Interviewer: A phenylalanine on a target loop lies where both chains of an antibody Fv meet it. The target is a galectin from Enterobacterales, or possibly one domain of it.

Target: MNFINCIHNKFLEQLFPKGLQEPVLLGQLGLDLADRASINIHVTQKPAIEINKWGVWGEDYNIIVIKLIGQFLSKIDVINWQCVDFCFLEFSQEDDIIQLNFNGNAWSVKIELRSLTFQGCDVYIK

Starting design: VH: QVQLVQSGAEVKKPGASVKVSCKASGYTFTSYSINWMRQAPGQGLEWMGWIFAGSGSPTYADKFQGRVTFTLDTSISTAYMELSRLRSDDTAVYYCARTSNWEAALDYWGQGTLVTVSS VL: DVVMTQSPLSLPVTLGQPASISCRSSQSLVLGKGHNYLHWYLQKPGQSPQLLIYLASNRASGVPDRFSGSGSGTDFTLKISRVEAEDVGVYYCMQALKYPLTFGQGTKLEIK

Backbone model:
Amino acid sequence: MNFINCIHNKFLEQLFPKGLQEPVLLGQLGLDLADRASINIHVTQKPAIEINKWGVWGEDYNIIVIKLIGQFLSKIDVINWQCVDFCFLEFSQEDDIIQLNFNGNAWSVKIELRSLTFQGCDVYIK
Amino acid sequence: QVQLVQSGAEVKKPGASVKVSCKASGYTFTSYSINWMRQAPGQGLEWMGWIFAGSGSPTYADKFQGRVTFTLDTSISTAYMELSRLRSDDTAVYYCARTSNWEAALDYWGQGTLVTVSS
Amino acid sequence: DVVMTQSPLSLPVTLGQPASISCRSSQSLVLGKGHNYLHWYLQKPGQSPQLLIYLASNRASGVPDRFSGSGSGTDFTLKISRVEAEDVGVYYCMQALKYPLTFGQGTKLEIK
């Protein structure tokens, strides 16, 4: 099971049928009251399908932002946020606990939670 | 000194399975990934996939999906690769190597394990 | 899959002379803050591969400064300023941007 399947969203599964195959960027992490977080993952991987309102891949957009809400947070550990960069996403799911690890040279973001819910995508060009 | 020591050479028949071990020392095992590669006689290197030692989360190259399994025993800092339904074209030297998930550079390699599949 | 193409595949060199190996990828390997996800390895006769250069241009620990890497995007070069007898072996480039991680075919460096 890959990270995309873990979200249980048919649109995401159509975009990335083999899951995330390249490094990704944790672009936004928002903490809400209680145990919620907004988790926005920026991907430069070409989607497997065309989305008419996004335009042409590589010309109109080359980044897709996957917007997620995490719930029932049990751990957030952030080291050196200013240095966050692209990395291969380390993901696991055991006994209803989801672990997301983003790691790089001298920085890390570790998130434990029980659910991830898809909120939508944004696209842009860079 | 970072060191990866692999199990010894194996001879198998087609249809069998093989399990190769890779024991790590000299670093924090759970902070890195272990990759598996193979090299057929006289040929180049082929990446089979990797496993994050901190979570036990494996990624397999599509070519090996369904035939290969990566596992860990973190109490002895050891990674394992099991390849099933062996064929004669699985004859190769199998290597483990360490990376971080950012650079994905294979900075330390095991000595290799020759697996020979013959009828 | 990202295809990595090395040139030349066989490289005879006179001791003390420079050597240059080319690696070309079927896709751009630049991402993030400008890093190129391209690594170089040397496999000496009868040995495991060893890392020489990571992220296109950084020498791995213990690698002599006669080795250098350059290039960006799809075109990469490994240079040895003065070839020594211990440099004999097969050189591989590898892309580390997209699953599956893939190697070039190898370049066999020999002393002529």
């Amino acid at each position: 099971m890959n990270f995309i399947n873990c979200i249980h969203n048919k649109f995401l599964e159509q975009l990335f049928p083999k899951g995330l195959q390249e490094p990704v960027l944790l672009g936004q992490l928002g903490l809400d009251l209680a145990d919620r977080a907004s988790i926005n993952i920026h991907v430069t991987q070409k989607p497997a399908i065309e989305i008419n309102k996004w335009g042409v891949w590589g010309e109109d957009y080359n980044i897709i932002v996957i917007k997620l809400i995490g719930q029932f947070l049990s751990k957030i550990d952030v080291i050196n946020w200013q240095c966050v960069d692209f990395c291969f996403l380390e993901f696991s799911q055991e006994d209803d606990i989801i672990q997301l690890n983003f790691n790089g040279n001298a920085w890390s973001v570790k998130i434990e939670l029980r659910s991830l819910t898809f909120q939508g995508c944004d696209v842009y060009i860079k | 000194q970072v060191q990866l020591v692999q199990s010894g050479a194996e001879v198998k028949k087609p249809g069998a399975s093989v399990k190769v071990s890779c024991k790590a020392s000299g670093y924090t095992f759970t902070s890195y990934s272990i990759n598996w590669m193979r090299q057929a006689p006289g040929q180049g290197l082929e990446w089979m996939g990797w496993i994050f030692a901190g979570s036990g989360s494996p990624t397999y190259a599509d070519k090996f999906q369904g035939r290969v399994t990566f596992t860990l025993d973190t109490s002895i800092s050891t990674a394992y690769m099991e390849l099933s339904r062996l064929r004669s074209d699985d004859t190769a030297v199998y290597y483990c190597a360490r990376t971080s998930n950012w650079e994905a550079a294979l900075d330390y390699w095991g000595q290799g394990t020759l697996v020979t599949v013959s009828s | 899959d990202v295809v990595m193409t090395q040139s030349p595949l066989s490289l005879p060199v006179t001791l003390g002379q420079p050597a240059s190996i080319s690696c070309r990828s079927s896709q751009s390997l630049v991402l993030g803050k400008g890093h190129n996800y391209l690594h170089w390895y040397l496999q000496k006769p009868g040995q495991s591969p060893q890392l020489l250069i990571y992220l296109a241009s950084n020498r791995a620990s213990g690698v002599p400064d006669r080795f250098s890497g350059s290039g960006s995007g799809t075109d990469f070069t490994l240079k040895i300023s003065r070839v020594e007898a211990e440099d004999v072996g097969v050189y591989y480039c590898m892309q580390a941007l997209k699953y599956p991680l893939t190697f070039g075919q190898g370049t066999k460096l020999e002393i002529k």

HC means heavy chain and LC light chain, each numbered sequentially. What is the evidence on binding?

Designer: Every structure and outcome here is computationally predicted, not measured. Each variant is built on the best design so far and compared with it.

Interviewer: Does HC N101S weaken or strengthen binding?

Designer: It greatly weakens predicted binding. HC Asn101, in CDR-H3, makes a backbone-to-backbone hydrogen bond with that phenylalanine, target Phe88. With serine, the antibody has no reliable placement. Serine offers the same backbone groups, so the asparagine side chain may help shape the loop.

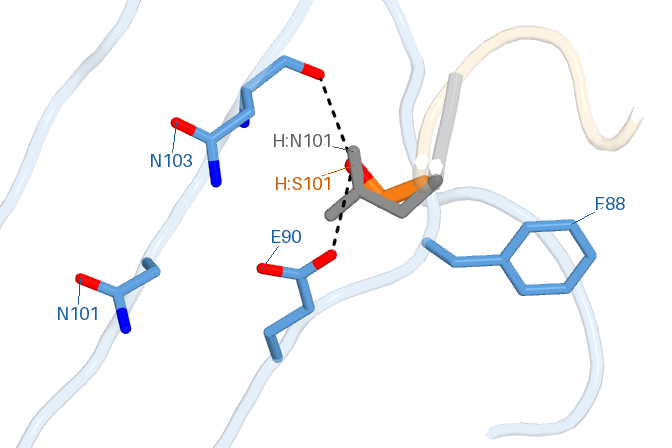
HC N101S, with the old side chain gray, the new one orange, and target residues including Phe88, Glu90 and Asn103 blue. The close-ups each come from a single predicted structure, whose polar contacts are dashed; some don't hold up in repeat predictions, and the text doesn't count them.

Interviewer: Does the LC Y99Q variant outperform the starting design?

Designer: No, it is predicted to underperform badly. LC Tyr99, in CDR-L3, rests against target Gln21 and Phe88 and forms a backbone hydrogen bond with Gln21. Glutamine leaves the binding mode uncertain, probably because it cannot replace the ring's broad, flat surface.

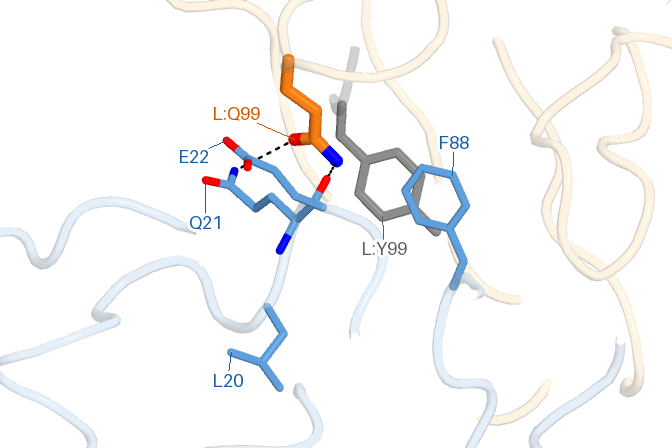
LC Y99Q beside target Leu20, Gln21, Glu22 and Phe88.

Interviewer: Is HC S57L with LC G32I an upgrade or a downgrade?

Designer: A large predicted downgrade. HC Ser57, in CDR-H2, hydrogen-bonds to the backbone of target Phe91, while LC Gly32, in CDR-L1, grazes target Asp85 and Phe86. The variant yields no convincing complex. Leucine lacks the hydroxyl, and isoleucine may crowd its loop, but either could be responsible.

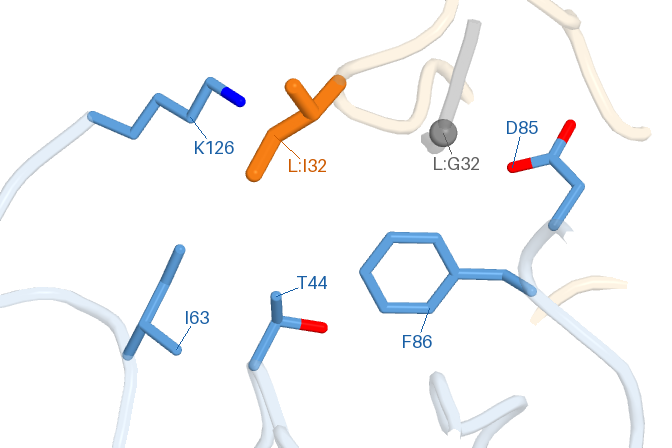
LC G32I overlaid on the earlier design's pose, near target Thr44, Asp85 and Phe86.

Interviewer: Which direction does binding move with HC F52L and LC L31Y?

Designer: Sharply downward, in the prediction. HC Phe52, in CDR-H2, lies against target Glu90, and LC Leu31, in CDR-L1, nestles among target Pro23, Thr44 and Phe86. One mutation removes a ring and the other adds one. The resulting pose is unreliable, and their effects cannot be separated.

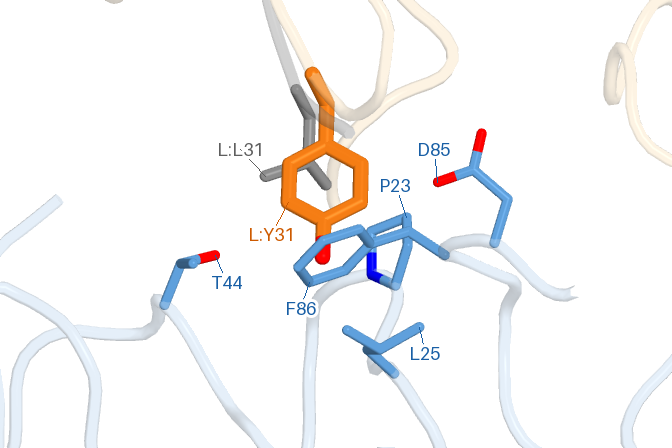
LC L31Y overlaid on the earlier design's pose, near target Pro23, Thr44 and Phe86.

Interviewer: Does LC L101F weaken or strengthen binding?

Designer: It greatly strengthens predicted binding and carries forward. LC Leu101, in CDR-L3, hardly reaches target Phe88, whereas phenylalanine packs against it, plausibly filling spare space with an aromatic partner. Elsewhere, the HC Ser55 backbone gains a hydrogen bond to target Glu90, and LC Tyr37 settles against target Pro23.

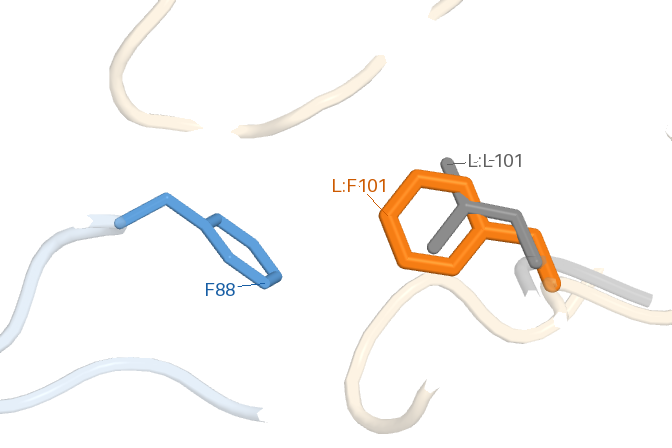
LC L101F beside target Phe88.

Interviewer: Does the HC W102L variant outperform the best design so far?

Designer: No, its computed binding is far poorer. HC Trp102, in CDR-H3, covers target Gly104 and Asn105, and with leucine no dependable arrangement emerges. Glycine leaves the backbone accessible, which probably suits a flat indole better than a small, branched side chain.

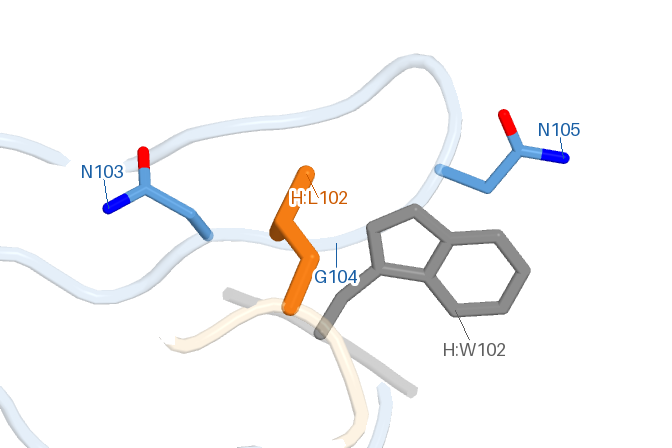
HC W102L beside target Asn103, Gly104 and Asn105.

Interviewer: Is HC A104P an upgrade or a downgrade?

Designer: A predicted upgrade, and it stays. HC Ala104, in CDR-H3, only brushes target Phe88, while proline sits snugly against it. HC Trp102 also gains contact with target Asn103. Proline adds nonpolar surface and restricts the backbone, and either may help.

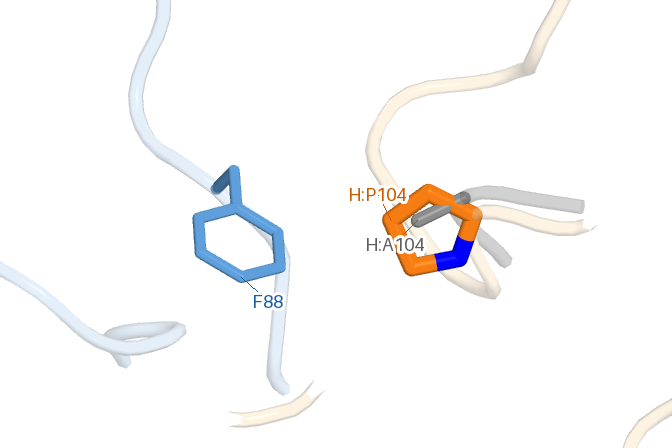
HC A104P beside target Phe88.

Interviewer: Which way does binding move with HC W50V and LC Y37V?

Designer: Steeply downward, as modelled, so both are dropped. HC Trp50, in CDR-H2, presses on target Phe88, and LC Tyr37, in CDR-L1, on target Pro23. Neither valine keeps a consistent contact. LC Leu31, Lys33 and Leu97 also lose their packing against target Thr44, Asp85 and Pro23, respectively. Valine seems too short to replace these rings, though each mutation's share is unknown.

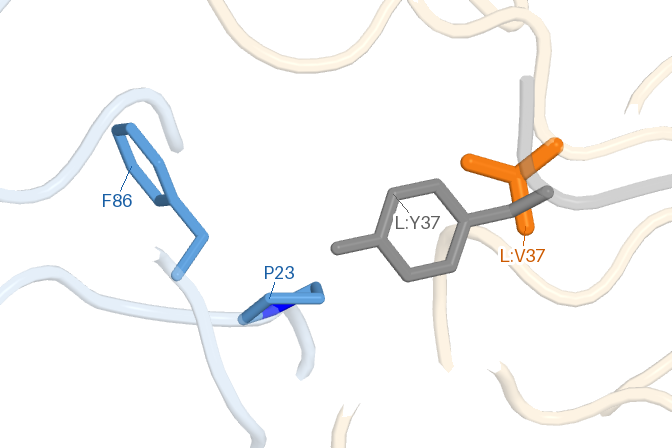
LC Y37V beside target Pro23 and Phe86.

Interviewer: Does HC W102L with LC L31V weaken or strengthen binding?

Designer: It severely weakens predicted binding. HC Trp102 spans target Asn103 through Asn105, and LC Leu31 meets target Pro23, Thr44 and Phe86. With both shortened, the antibody cannot be placed with confidence. HC W102L is already very damaging alone, so this says little about LC Val31.

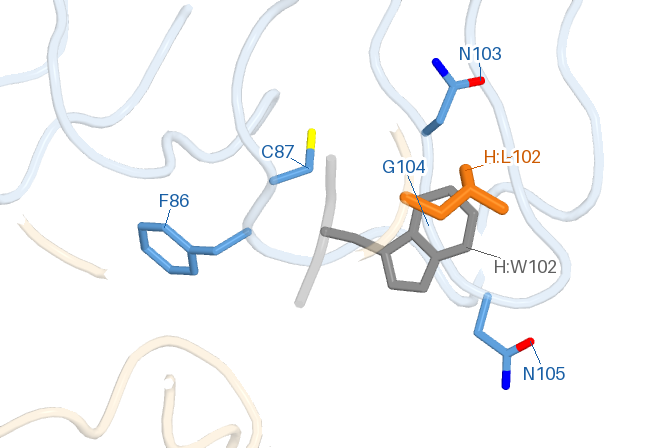
HC W102L beside target Phe86, Cys87, Asn103, Gly104 and Asn105.

Interviewer: Does the variant with HC A53T and HC S57N outperform the best design so far?

Designer: Yes, it is predicted to bind better, and both CDR-H2 mutations carry forward. HC position 53 has no lasting target contact before or after. HC Asn57 hydrogen-bonds to the target Phe91 backbone, just as serine does. The new hydrogen bond runs from the HC Gly54 backbone to target Glu90, suggesting a loop adjustment that either mutation could cause.

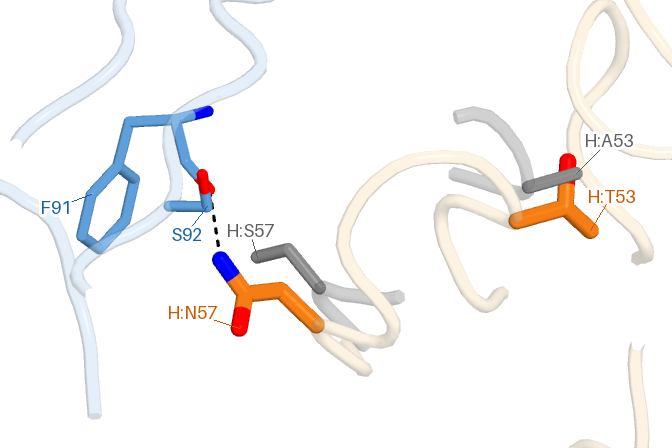
HC S57N and HC A53T, with target Phe91 and Ser92.

Interviewer: Is HC S100N an upgrade or a downgrade?

Designer: An upgrade in computed binding, so it is kept. Neither serine nor asparagine at this CDR-H3 position consistently touches the target, and the contacts do not explain the gain.

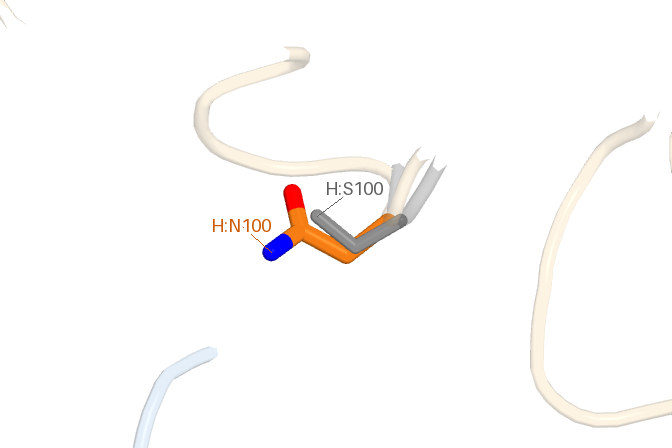
HC S100N, with no target residue close enough to be drawn.

Interviewer: Which direction does binding move with LC L31W?

Designer: Far downward, in the prediction, so leucine stays. Tryptophan keeps leucine's contacts with target Pro23, Thr44 and Phe86 and adds Glu22, while LC Lys33 gains a hydrogen bond to the target Val84 backbone. However, LC Tyr37 loses target Pro23. The bulky ring may disturb neighbouring packing, so extra contacts need not mean a better fit.

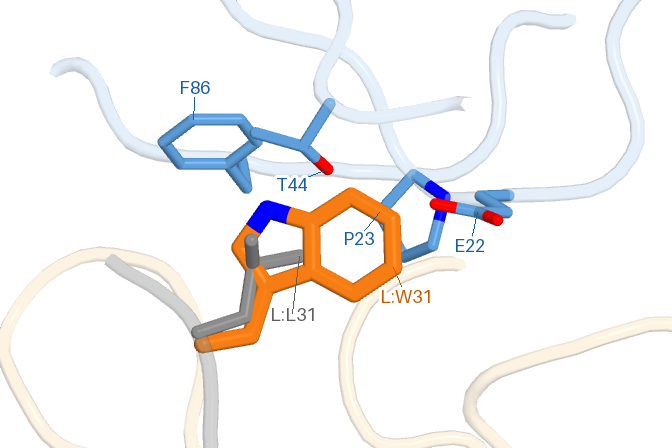
LC L31W beside target Glu22, Pro23, Thr44 and Phe86.

Interviewer: Does HC W102R weaken or strengthen binding?

Designer: It weakens predicted binding and is set aside. Tryptophan here covers target Cys87, Asn103, Gly104 and Asn105, while arginine retains only Asn103 and Gly104. HC Asn101 gains a hydrogen bond to target Glu90 as HC Gly54 loses its own. Arginine's planar tip may partly imitate the indole in a way leucine cannot.

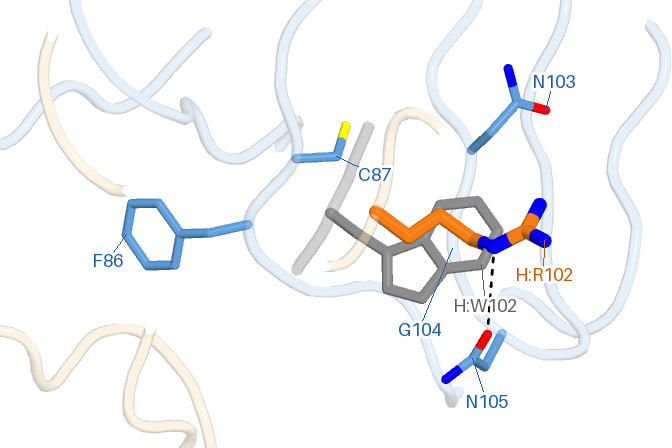
HC W102R beside target Cys87, Asn103, Gly104 and Asn105.

Interviewer: Does the HC N57V variant outperform the best design so far?

Designer: No, predicted performance is on par, and asparagine remains. In the current model, HC Asn57 no longer shows its hydrogen bond and only skims target Met1 and Phe91. Valine also skims Phe91, so there is apparently little to lose.

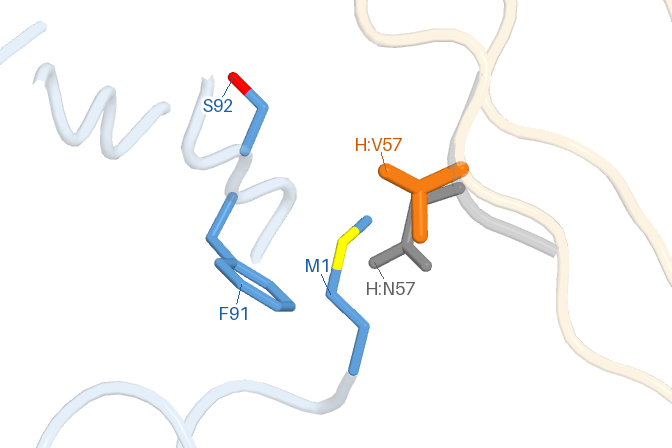
HC N57V beside target Met1, Phe91 and Ser92.

Interviewer: Is LC K33Y an upgrade or a downgrade?

Designer: Neither; it is a predicted sideways move, and lysine stays. Both side chains lean on target Asp85 from CDR-L1. Lysine makes no salt bridge there in the model, which may be why its charge seems dispensable.

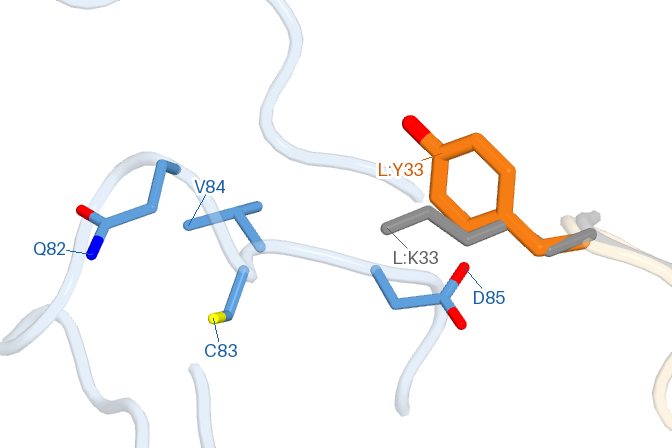
LC K33Y beside target Gln82, Cys83, Val84 and Asp85.

Interviewer: Which design ranks highest overall?

Designer: The one combining LC L101F with HC A53T, S57N, S100N and A104P. It is predicted to bind far better than the start, with a confidently modelled interface.

Final design: VH: QVQLVQSGAEVKKPGASVKVSCKASGYTFTSYSINWMRQAPGQGLEWMGWIFTGSGNPTYADKFQGRVTFTLDTSISTAYMELSRLRSDDTAVYYCARTNNWEPALDYWGQGTLVTVSS VL: DVVMTQSPLSLPVTLGQPASISCRSSQSLVLGKGHNYLHWYLQKPGQSPQLLIYLASNRASGVPDRFSGSGSGTDFTLKISRVEAEDVGVYYCMQALKYPFTFGQGTKLEIK

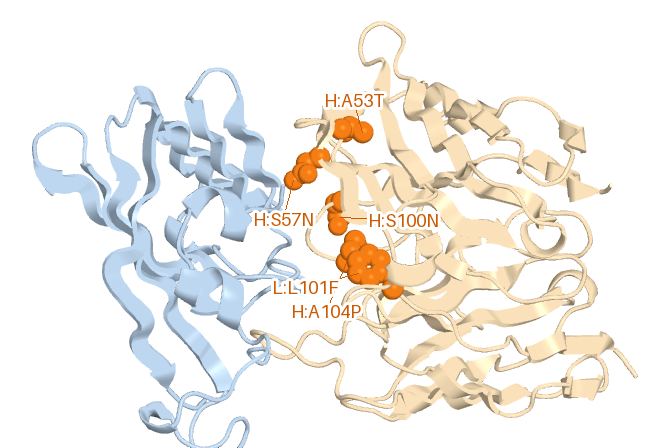
The whole final complex, with the target pale blue, the binder pale orange, and side chains that differ from the start as orange spheres.

Interviewer: What does this target want from a binder?

Designer: The predictions favor surrounding target Phe88 with rings, namely HC Trp50, HC Pro104, LC Tyr99 and LC Phe101, while HC Asn101 pairs with its backbone. They also favor a broad aromatic, HC Trp102, across target Asn103 through Asn105. Target Pro23 suits a medium-sized hydrophobic residue at LC position 31, alongside LC Tyr37 and Leu97.

Around that core, target Glu90 takes packing from HC Phe52 and hydrogen bonds from HC Gly54 and Ser55. Salt bridges join HC Asp62 to target Lys18 and LC Lys98 to target Glu22, though no variant tests them. Asparagine is favored at HC position 100 for reasons that remain unclear, and HC position 57 and LC position 33 allow some variation.

The predictions argue against serine at HC position 101, glutamine at LC position 99, leucine or arginine at HC position 102, tryptophan at LC position 31, and shrinking HC Trp50 and LC Tyr37 together.